The target is the copper chaperone CopZ from Pedobacter.

Target sequence: MKLLGLDISNLKDGYCISTVTLSVLNTPGAYLMVVLPGIMVISYEPLVTSVDKIINAVTRLGYQIKKLVQQDSLTQILASMKTLKFKTNIKCAGCLARVSPNLNEIAGEDNWEVDINTPEKTLTVISDEVDERSIIFAINEAGFTADSIN

Starting minibinder sequence: DEFYKKVMKDPELKQKFENLIPDKRMMRRIFRNLYRAIPFNRRIYRKAGRRSDKFIKINIRRQLYYILLFFDVDLSKEELDKIVDKLLKIADQ

Folding the sequences together gives this model.
């Protein structure tokens, strides 16, 4: 079994990601290990399939591969983790304590931080599997607001 | 194949998946993929010092979400989490 990491251009829409996901699943000898908007980690059996066949399963749908990584190193896959930033109204340590259980659950205890010493009250989330909508929902559930920052 | 059979022994999971994905061949392929993805994600997160099943659950939920969306099935996060919890338990057998 070998690993293939794909950075796929403009693959952000849920239905588009869904279509590419099924195309990979229908490639014999290829198995989808991680899926994120624009990123896929695929395990494959070199005796059954090839890198070129997996690439074709994506590009036949009209998507371009921006970056391709062929490595056995799991740490490099984790190093490609996404950083998400939000402007919030989380103003104090008490507010932070109220929101923490929700953020710990969705993002992981050590994968987020709020800088309450800035006017923007910036939340930073480091994750390969959590989208912006899920973060905003978790903050709203605790009674606070969040807006995505690019 | 054995993972798929174990999943289909759970009457709740059997009912849900048979109603949602009538193509038995596609369903077997989906579960074969999930059976490989679960232990892979455990190894990755354990090596990264993240020992909670939380991240594995989130990633498997995301995969299941995109698979079901292809079949025009849009389950709630709560429904997906219940399914994933059962799948993780069965995968440990």

All structures and outcomes described here are computed predictions, and none has been tested by experiment.

The first step changes binder Arg29 to Ile, Ile58 to Met and Phe70 to Gly, and the variant outperforms the start in silico. Ile29 gives up arginine's hydrogen bond to the backbone of target Leu25 but stays against that residue, a suitable nonpolar partner. Gly70 keeps the backbone hydrogen bond to target Ser18 while losing the ring's contact with Leu22, and Met58 only grazes target Asn111. The contacts, mostly losses, do not explain the gain. All three replacements enter the working design.

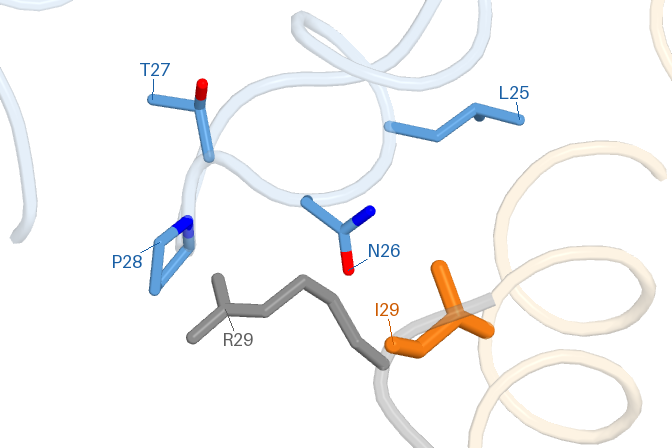
Arg29 to Ile beside target Leu25 and Asn26, with the old side chain gray, the new one orange and target residues blue. These views use one predicted model apiece and draw its polar contacts as dashes; the text follows the consensus of the predictions, so the two can differ.

Changing Arg50 to Met and Leu69 to Ala is expected to hurt. In a binder loop, Met50 retains target Thr124 but loses Thr83. In helix 4, Leu69 lies against Gly14, Tyr15 and Ser18 of a target helix, whereas the short alanine only brushes Ser18. Uncovering this patch may account for the decline, and neither replacement is kept.

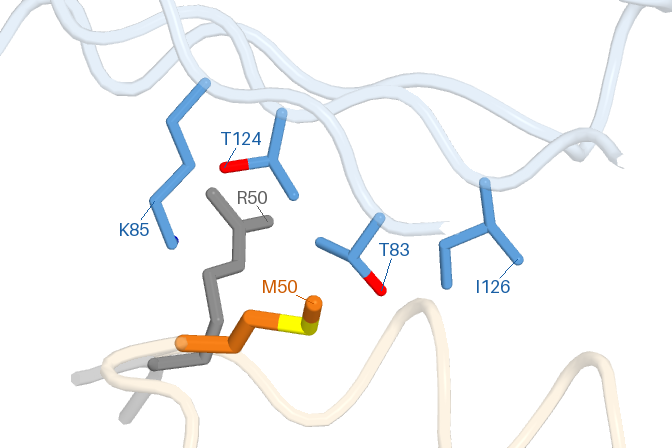
Arg50 to Met near target Thr83 and Thr124, with the old binder laid onto the new pose.

With Ile44 to Met and Phe71 to Tyr, the prediction is essentially unchanged. Methionine in helix 3 meets target Leu78 as isoleucine does, and either ring at position 71 makes only marginal contact with target Leu22. These conservative exchanges preserve the existing contacts, and the working design stays as it is.

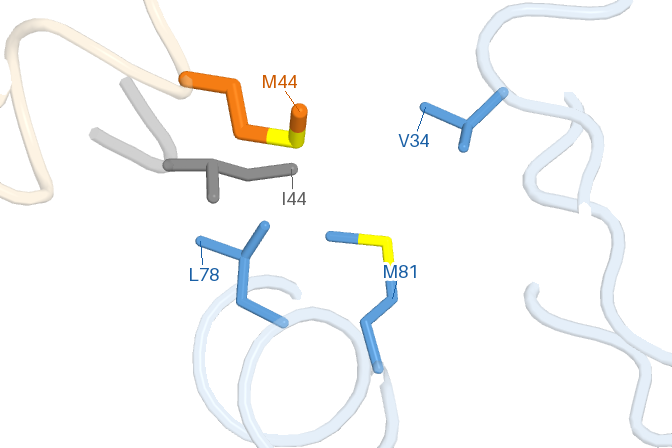
Ile44 to Met near target Leu78 and Met81.

The next step, Arg62 to Met with Tyr66 to Asn, gives a binder that is expected to be much weaker. Met62 loses arginine's hydrogen bond to the backbone of target Val35 and scarcely reaches Leu36. Asn66 keeps the backbone bond to target Ser18 and contacts Ile17 and Thr21, but it cannot span Gly14 to Val35 as the tyrosine does. Either loss could matter, and the pair is dropped.

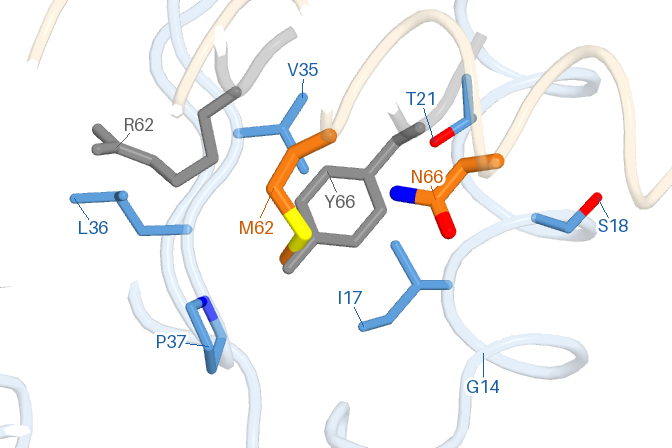
Tyr66 to Asn and Arg62 to Met, with target Gly14, Ile17, Ser18, Val35 and Leu36.

Arg61 to Tyr, Tyr66 to Phe and Gly70 to Phe together make binding far less likely, by the model. The variant cannot be placed reliably on the target, so its contacts cannot be read. Arg61 has no stable target partner to lose, while the other replacements remove a hydroxyl and restore a bulky ring beside the target's Ser18 helix. The cause remains unresolved, and none is retained.

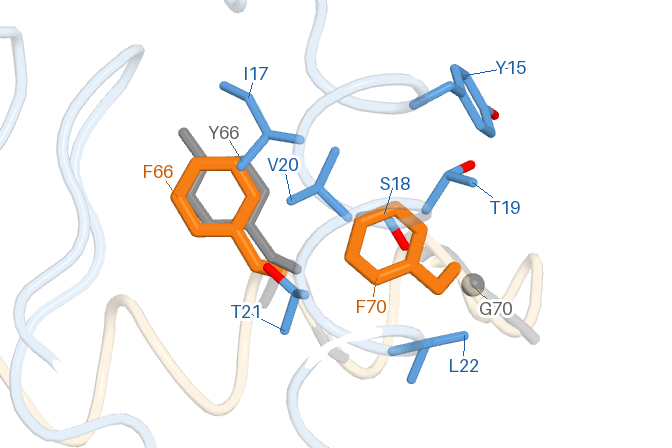
Tyr66 to Phe and Gly70 to Phe near target Ile17, Ser18 and Leu22, with the variant laid onto the earlier design's pose.

Changing Ile44 to Glu and Lys54 to Glu is expected to help. The pose shifts, and position 44 trades its nonpolar contact with target Leu78 for contact with Leu74 and a hydrogen bond to that residue's backbone. A carboxylate can accept a bond from an exposed backbone amide, which may anchor this part of helix 3. Position 54 has no lasting target contact before or after, though its charge reversal could contribute. Both glutamates join the working design.

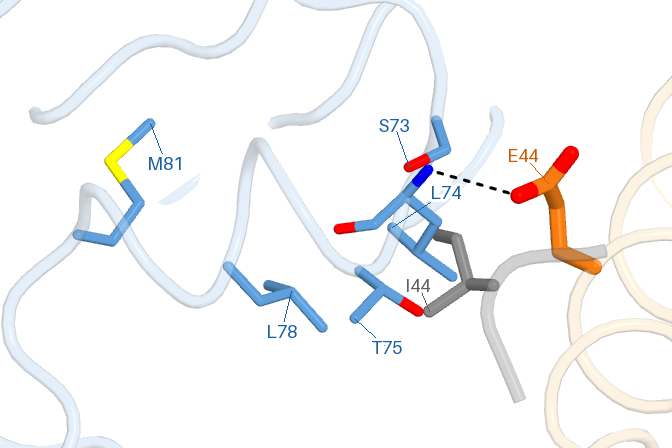
Ile44 to Glu near target Leu74, Thr75 and Leu78.

A variant carrying Ile30 to Tyr and Phe55 to Trp underperforms in silico. Tyr30 presses more closely on target Leu25, and Trp55 just reaches target Leu78. The pose moves, however, and binder Asn33 loses its contact with Leu25 and its hydrogen bond to the backbone of target Leu32. The larger rings may displace more useful interactions than they add, and both are discarded.

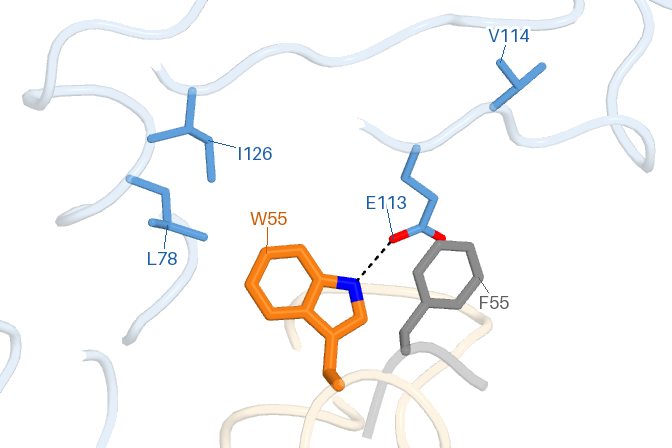
Phe55 to Trp near target Leu78, Glu113 and Ile126.

Binding becomes much less likely, by the model, when Asn33 changes to Phe and Glu44 to Thr. No dependable placement emerges. In the working design, Asn33 fits among target Leu25, Tyr31 and Leu32 and hydrogen-bonds to the Leu32 backbone. A phenyl ring cannot form that bond, and threonine may be too short to reach target Leu74 as glutamate does. The working design is unchanged.

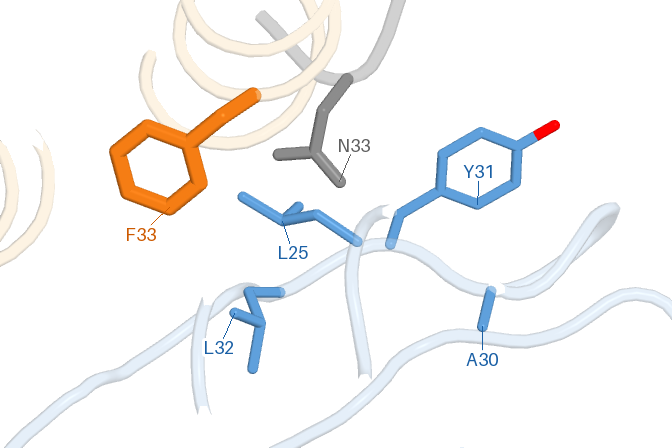
Asn33 to Phe beside target Leu25, Tyr31 and Leu32.

The combination of Ile29 to Arg, Glu44 to Ile and Arg46 to Lys is expected to give a weaker binder. Arg29 only skims target Leu25 through Pro28, and Ile44 returns to Leu78 without the bond to Leu74. Position 46 stays out of steady contact. In the shifted pose, binder Glu54 and Arg61 gain salt bridges to target Lys85 and Glu113, respectively, but these apparently do not compensate. The variant is set aside.

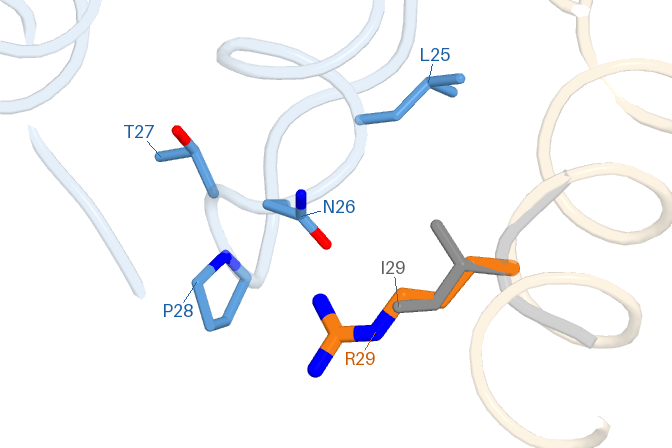
Ile29 to Arg beside target Leu25 through Pro28, with the old binder laid onto the new pose.

Lys9 to Ser, Arg50 to His and Arg51 to Pro are jointly expected to hurt. Of these positions, only 50 holds the target, through a salt bridge to Glu113 that the shorter, mostly neutral histidine does not maintain. That loss is a plausible cause, although proline may also reshape the binder loop. None of the three is carried forward.

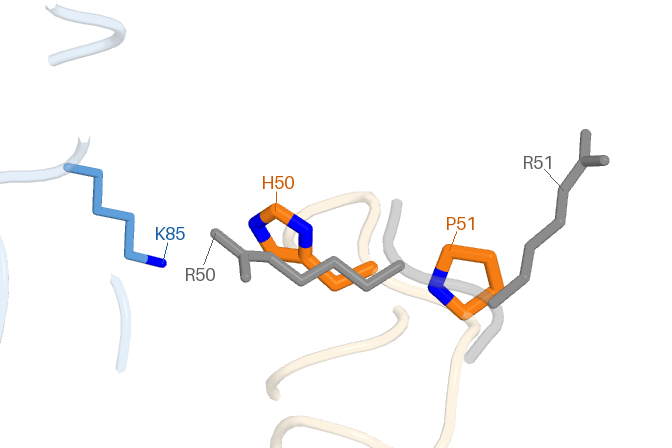
Arg50 to His and Arg51 to Pro near target Lys85, with the old binder laid onto the new pose.

After Phe55 to His and Leu69 to Asp, the design underperforms by a wide margin in silico. His55 gains a hydrogen bond to target Thr83 and contact with Ile126. Asp69 bonds to target Ser18 but abandons Gly14 and Tyr15. The new polar contacts seem a poor exchange for leucine's nonpolar cover, and the variant is dropped.

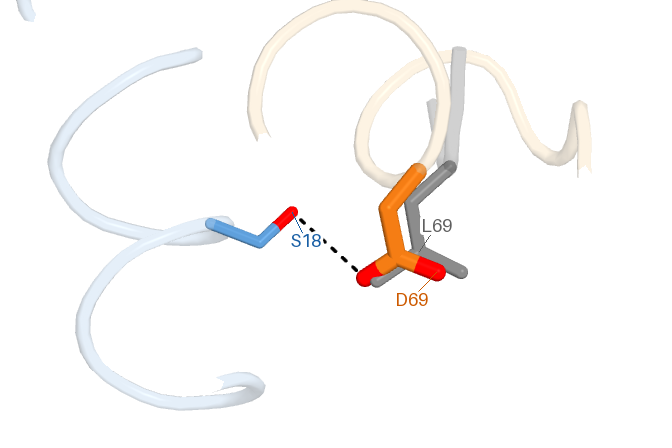
Leu69 to Asp beside target Ser18, with the old binder laid onto the new pose.

Asn33 to Leu with Glu44 to Tyr is expected to hurt severely, and the model finds no reliable arrangement of the complex. Leucine is close to asparagine in size but has no amide to bond with the backbone of target Leu32, while tyrosine removes the carboxylate that engages target Leu74. Neither replacement is adopted.

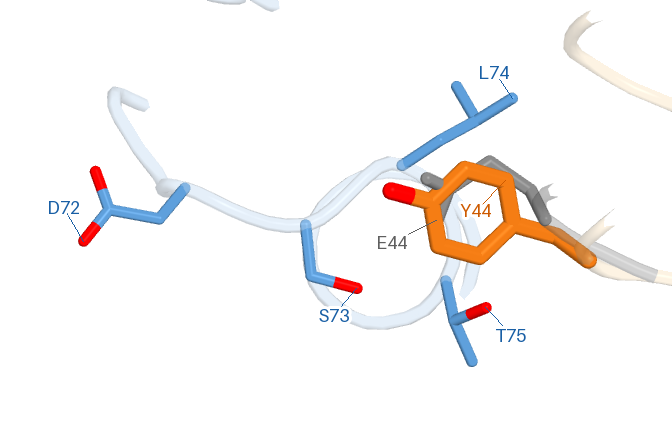
Glu44 to Tyr near target Ser73, Leu74 and Thr75.

A much weaker binder is predicted for Glu44 to Ile with Gln63 to Asn. Ile44 again exchanges target Leu74 for Leu78. Asn63 preserves the hydrogen bond to the backbone of target Leu32 but, being shorter, loses the close fit against Leu32 and Val35. Binder Arg32 and Asn33 also part from target Tyr31, suggesting a wider loosening. The working design stands.

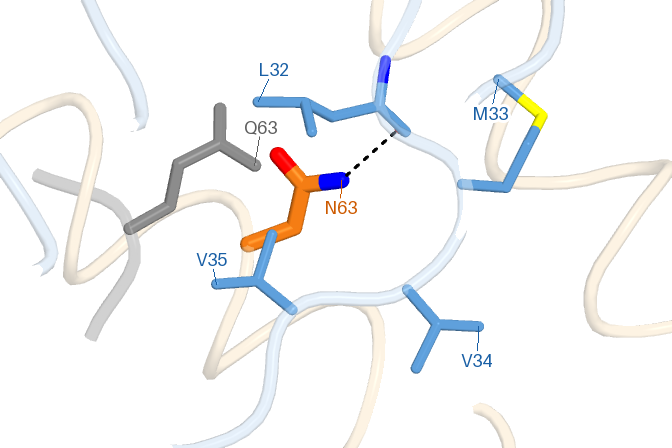
Gln63 to Asn beside target Leu32 through Val35.

Changing Arg25 to Leu, Arg32 to Ile and Leu69 to Ala makes binding less likely, by the model. Leu25 of the binder cannot supply arginine's hydrogen bond to target Asn26, Ile32 hardly reaches target Tyr31, and Ala69 leaves target Gly14 and Tyr15 uncovered. Each shorter side chain gives up a contact, so the cost cannot be assigned to one, and all are discarded.

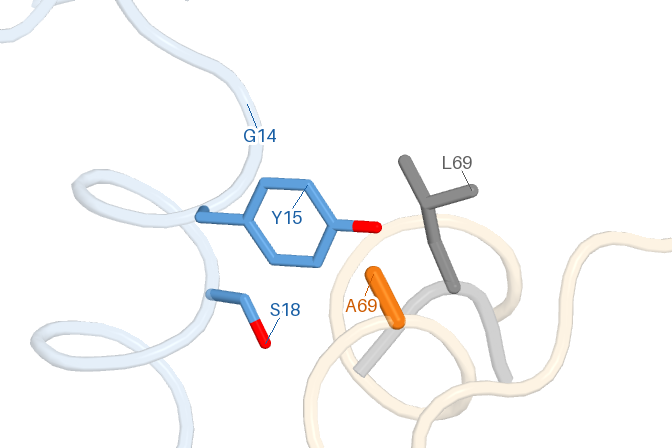
Leu69 to Ala near target Gly14, Tyr15 and Ser18.

The step combining Tyr45 to Arg, Gln63 to Leu and Phe71 to Val performs about as well as the working design in silico. Arg45 loses target Leu74, which binder Phe55 now contacts, and Val71 remains marginal beside target Leu22. Leu63 stays against target Leu32 without the backbone bond. Binder Tyr66 and Gly70 lose their bonds to target Ser18, perhaps offset by new contacts from Tyr66 to Thr21 and Leu69 to Ser18. The replacements are not kept.

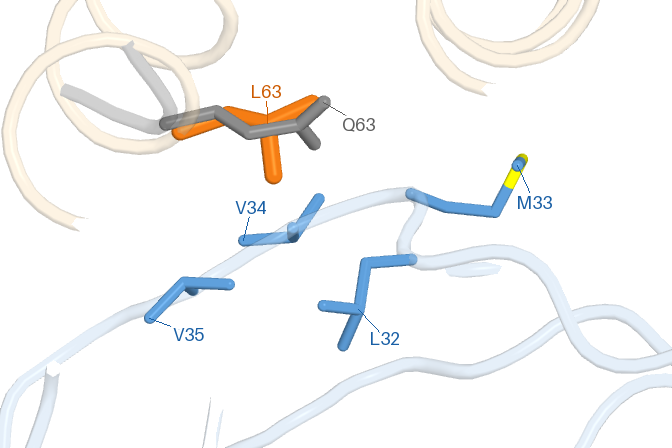
Gln63 to Leu beside target Leu32 through Val35.

Glu44 to Phe, Phe55 to Lys and Leu69 to Val are together expected to hurt greatly. Phe44 rests against target Leu74 and Thr75 but cannot hydrogen-bond, and Val69 contacts target Tyr15 and Ser18 but not Gly14. Lys55 forms a salt bridge to target Asp128, which evidently does not rescue the combination. The working design is retained.

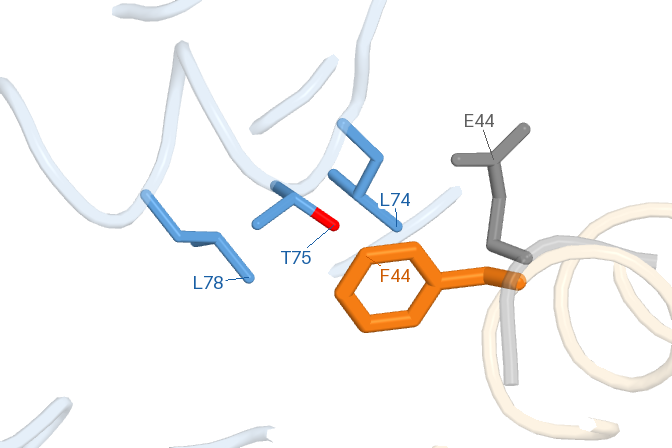
Glu44 to Phe near target Leu74 and Thr75, with the old binder laid onto the new pose.

With Asn41 to Trp and Glu44 to Tyr, the binder is expected to be weaker. Trp41 keeps a hydrogen bond to the backbone of target Met33 and adds nonpolar contact there. Tyr44 lies against target Leu74 and Thr75 but loses the backbone bond. The variant is dropped, yet its milder decline suggests that Asn33 to Leu contributes to the severe result seen earlier with Tyr44.

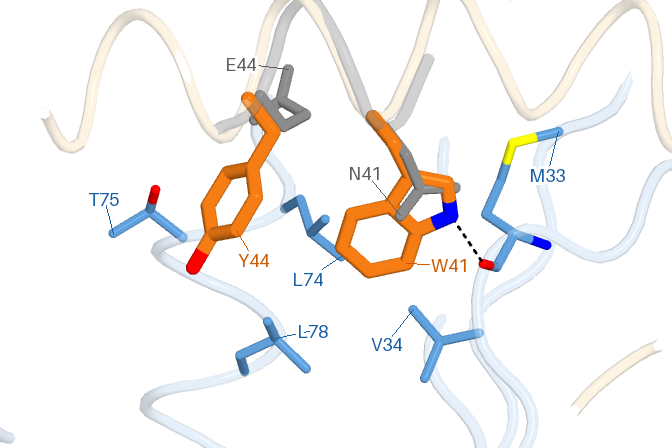
Glu44 to Tyr and Asn41 to Trp near target Met33, Leu74 and Thr75, with the old binder laid onto the new pose.

The best design overall carries Arg29 to Ile, Ile44 to Glu, Lys54 to Glu, Ile58 to Met and Phe70 to Gly. It far outperforms the start in silico, and its interface is predicted with confidence.

Final sequence: DEFYKKVMKDPELKQKFENLIPDKRMMRIIFRNLYRAIPFNRREYRKAGRRSDEFIKMNIRRQLYYILLGFDVDLSKEELDKIVDKLLKIADQ

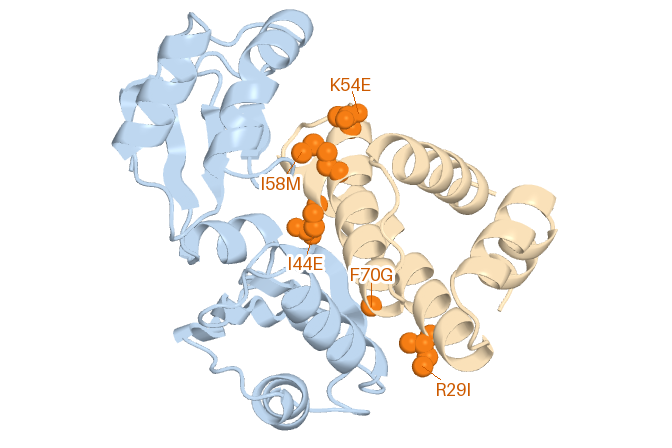
The final complex, with the target pale blue, the binder pale orange and side chains that differ from the start as orange spheres.

The predictions favor a binder whose helices 3 and 4 combine nonpolar cover with hydrogen bonds to the target's backbone. Along the target strand from Tyr31 to Leu36, they favor a small amide at binder position 33, a hydrogen-bonding side chain at 41 and long arginines at 32 and 62, the latter also pairing with target Asp110. Position 63 appears to need enough length to lie against target Leu32, with glutamine or leucine tolerated. The target helix from Gly14 to Leu25 is best served by binder Tyr66, Leu69, Gly70 and the aliphatic Ile29 and Ile67. Binder Phe40 covers target Leu3, Met33 and Leu74, Glu44 bonds to the Leu74 backbone, and Arg50 pairs with target Glu113. Position 71 seems permissive.

The predictions disfavor variants with a hydrophobic residue at 33, a smaller or charged one at 69, or substitutes for Glu44, Arg50 or Tyr66, and new peripheral salt bridges do not make up for such losses. Because every step combines replacements, these preferences are inferred from recurring patterns and do not establish the effect of any single residue.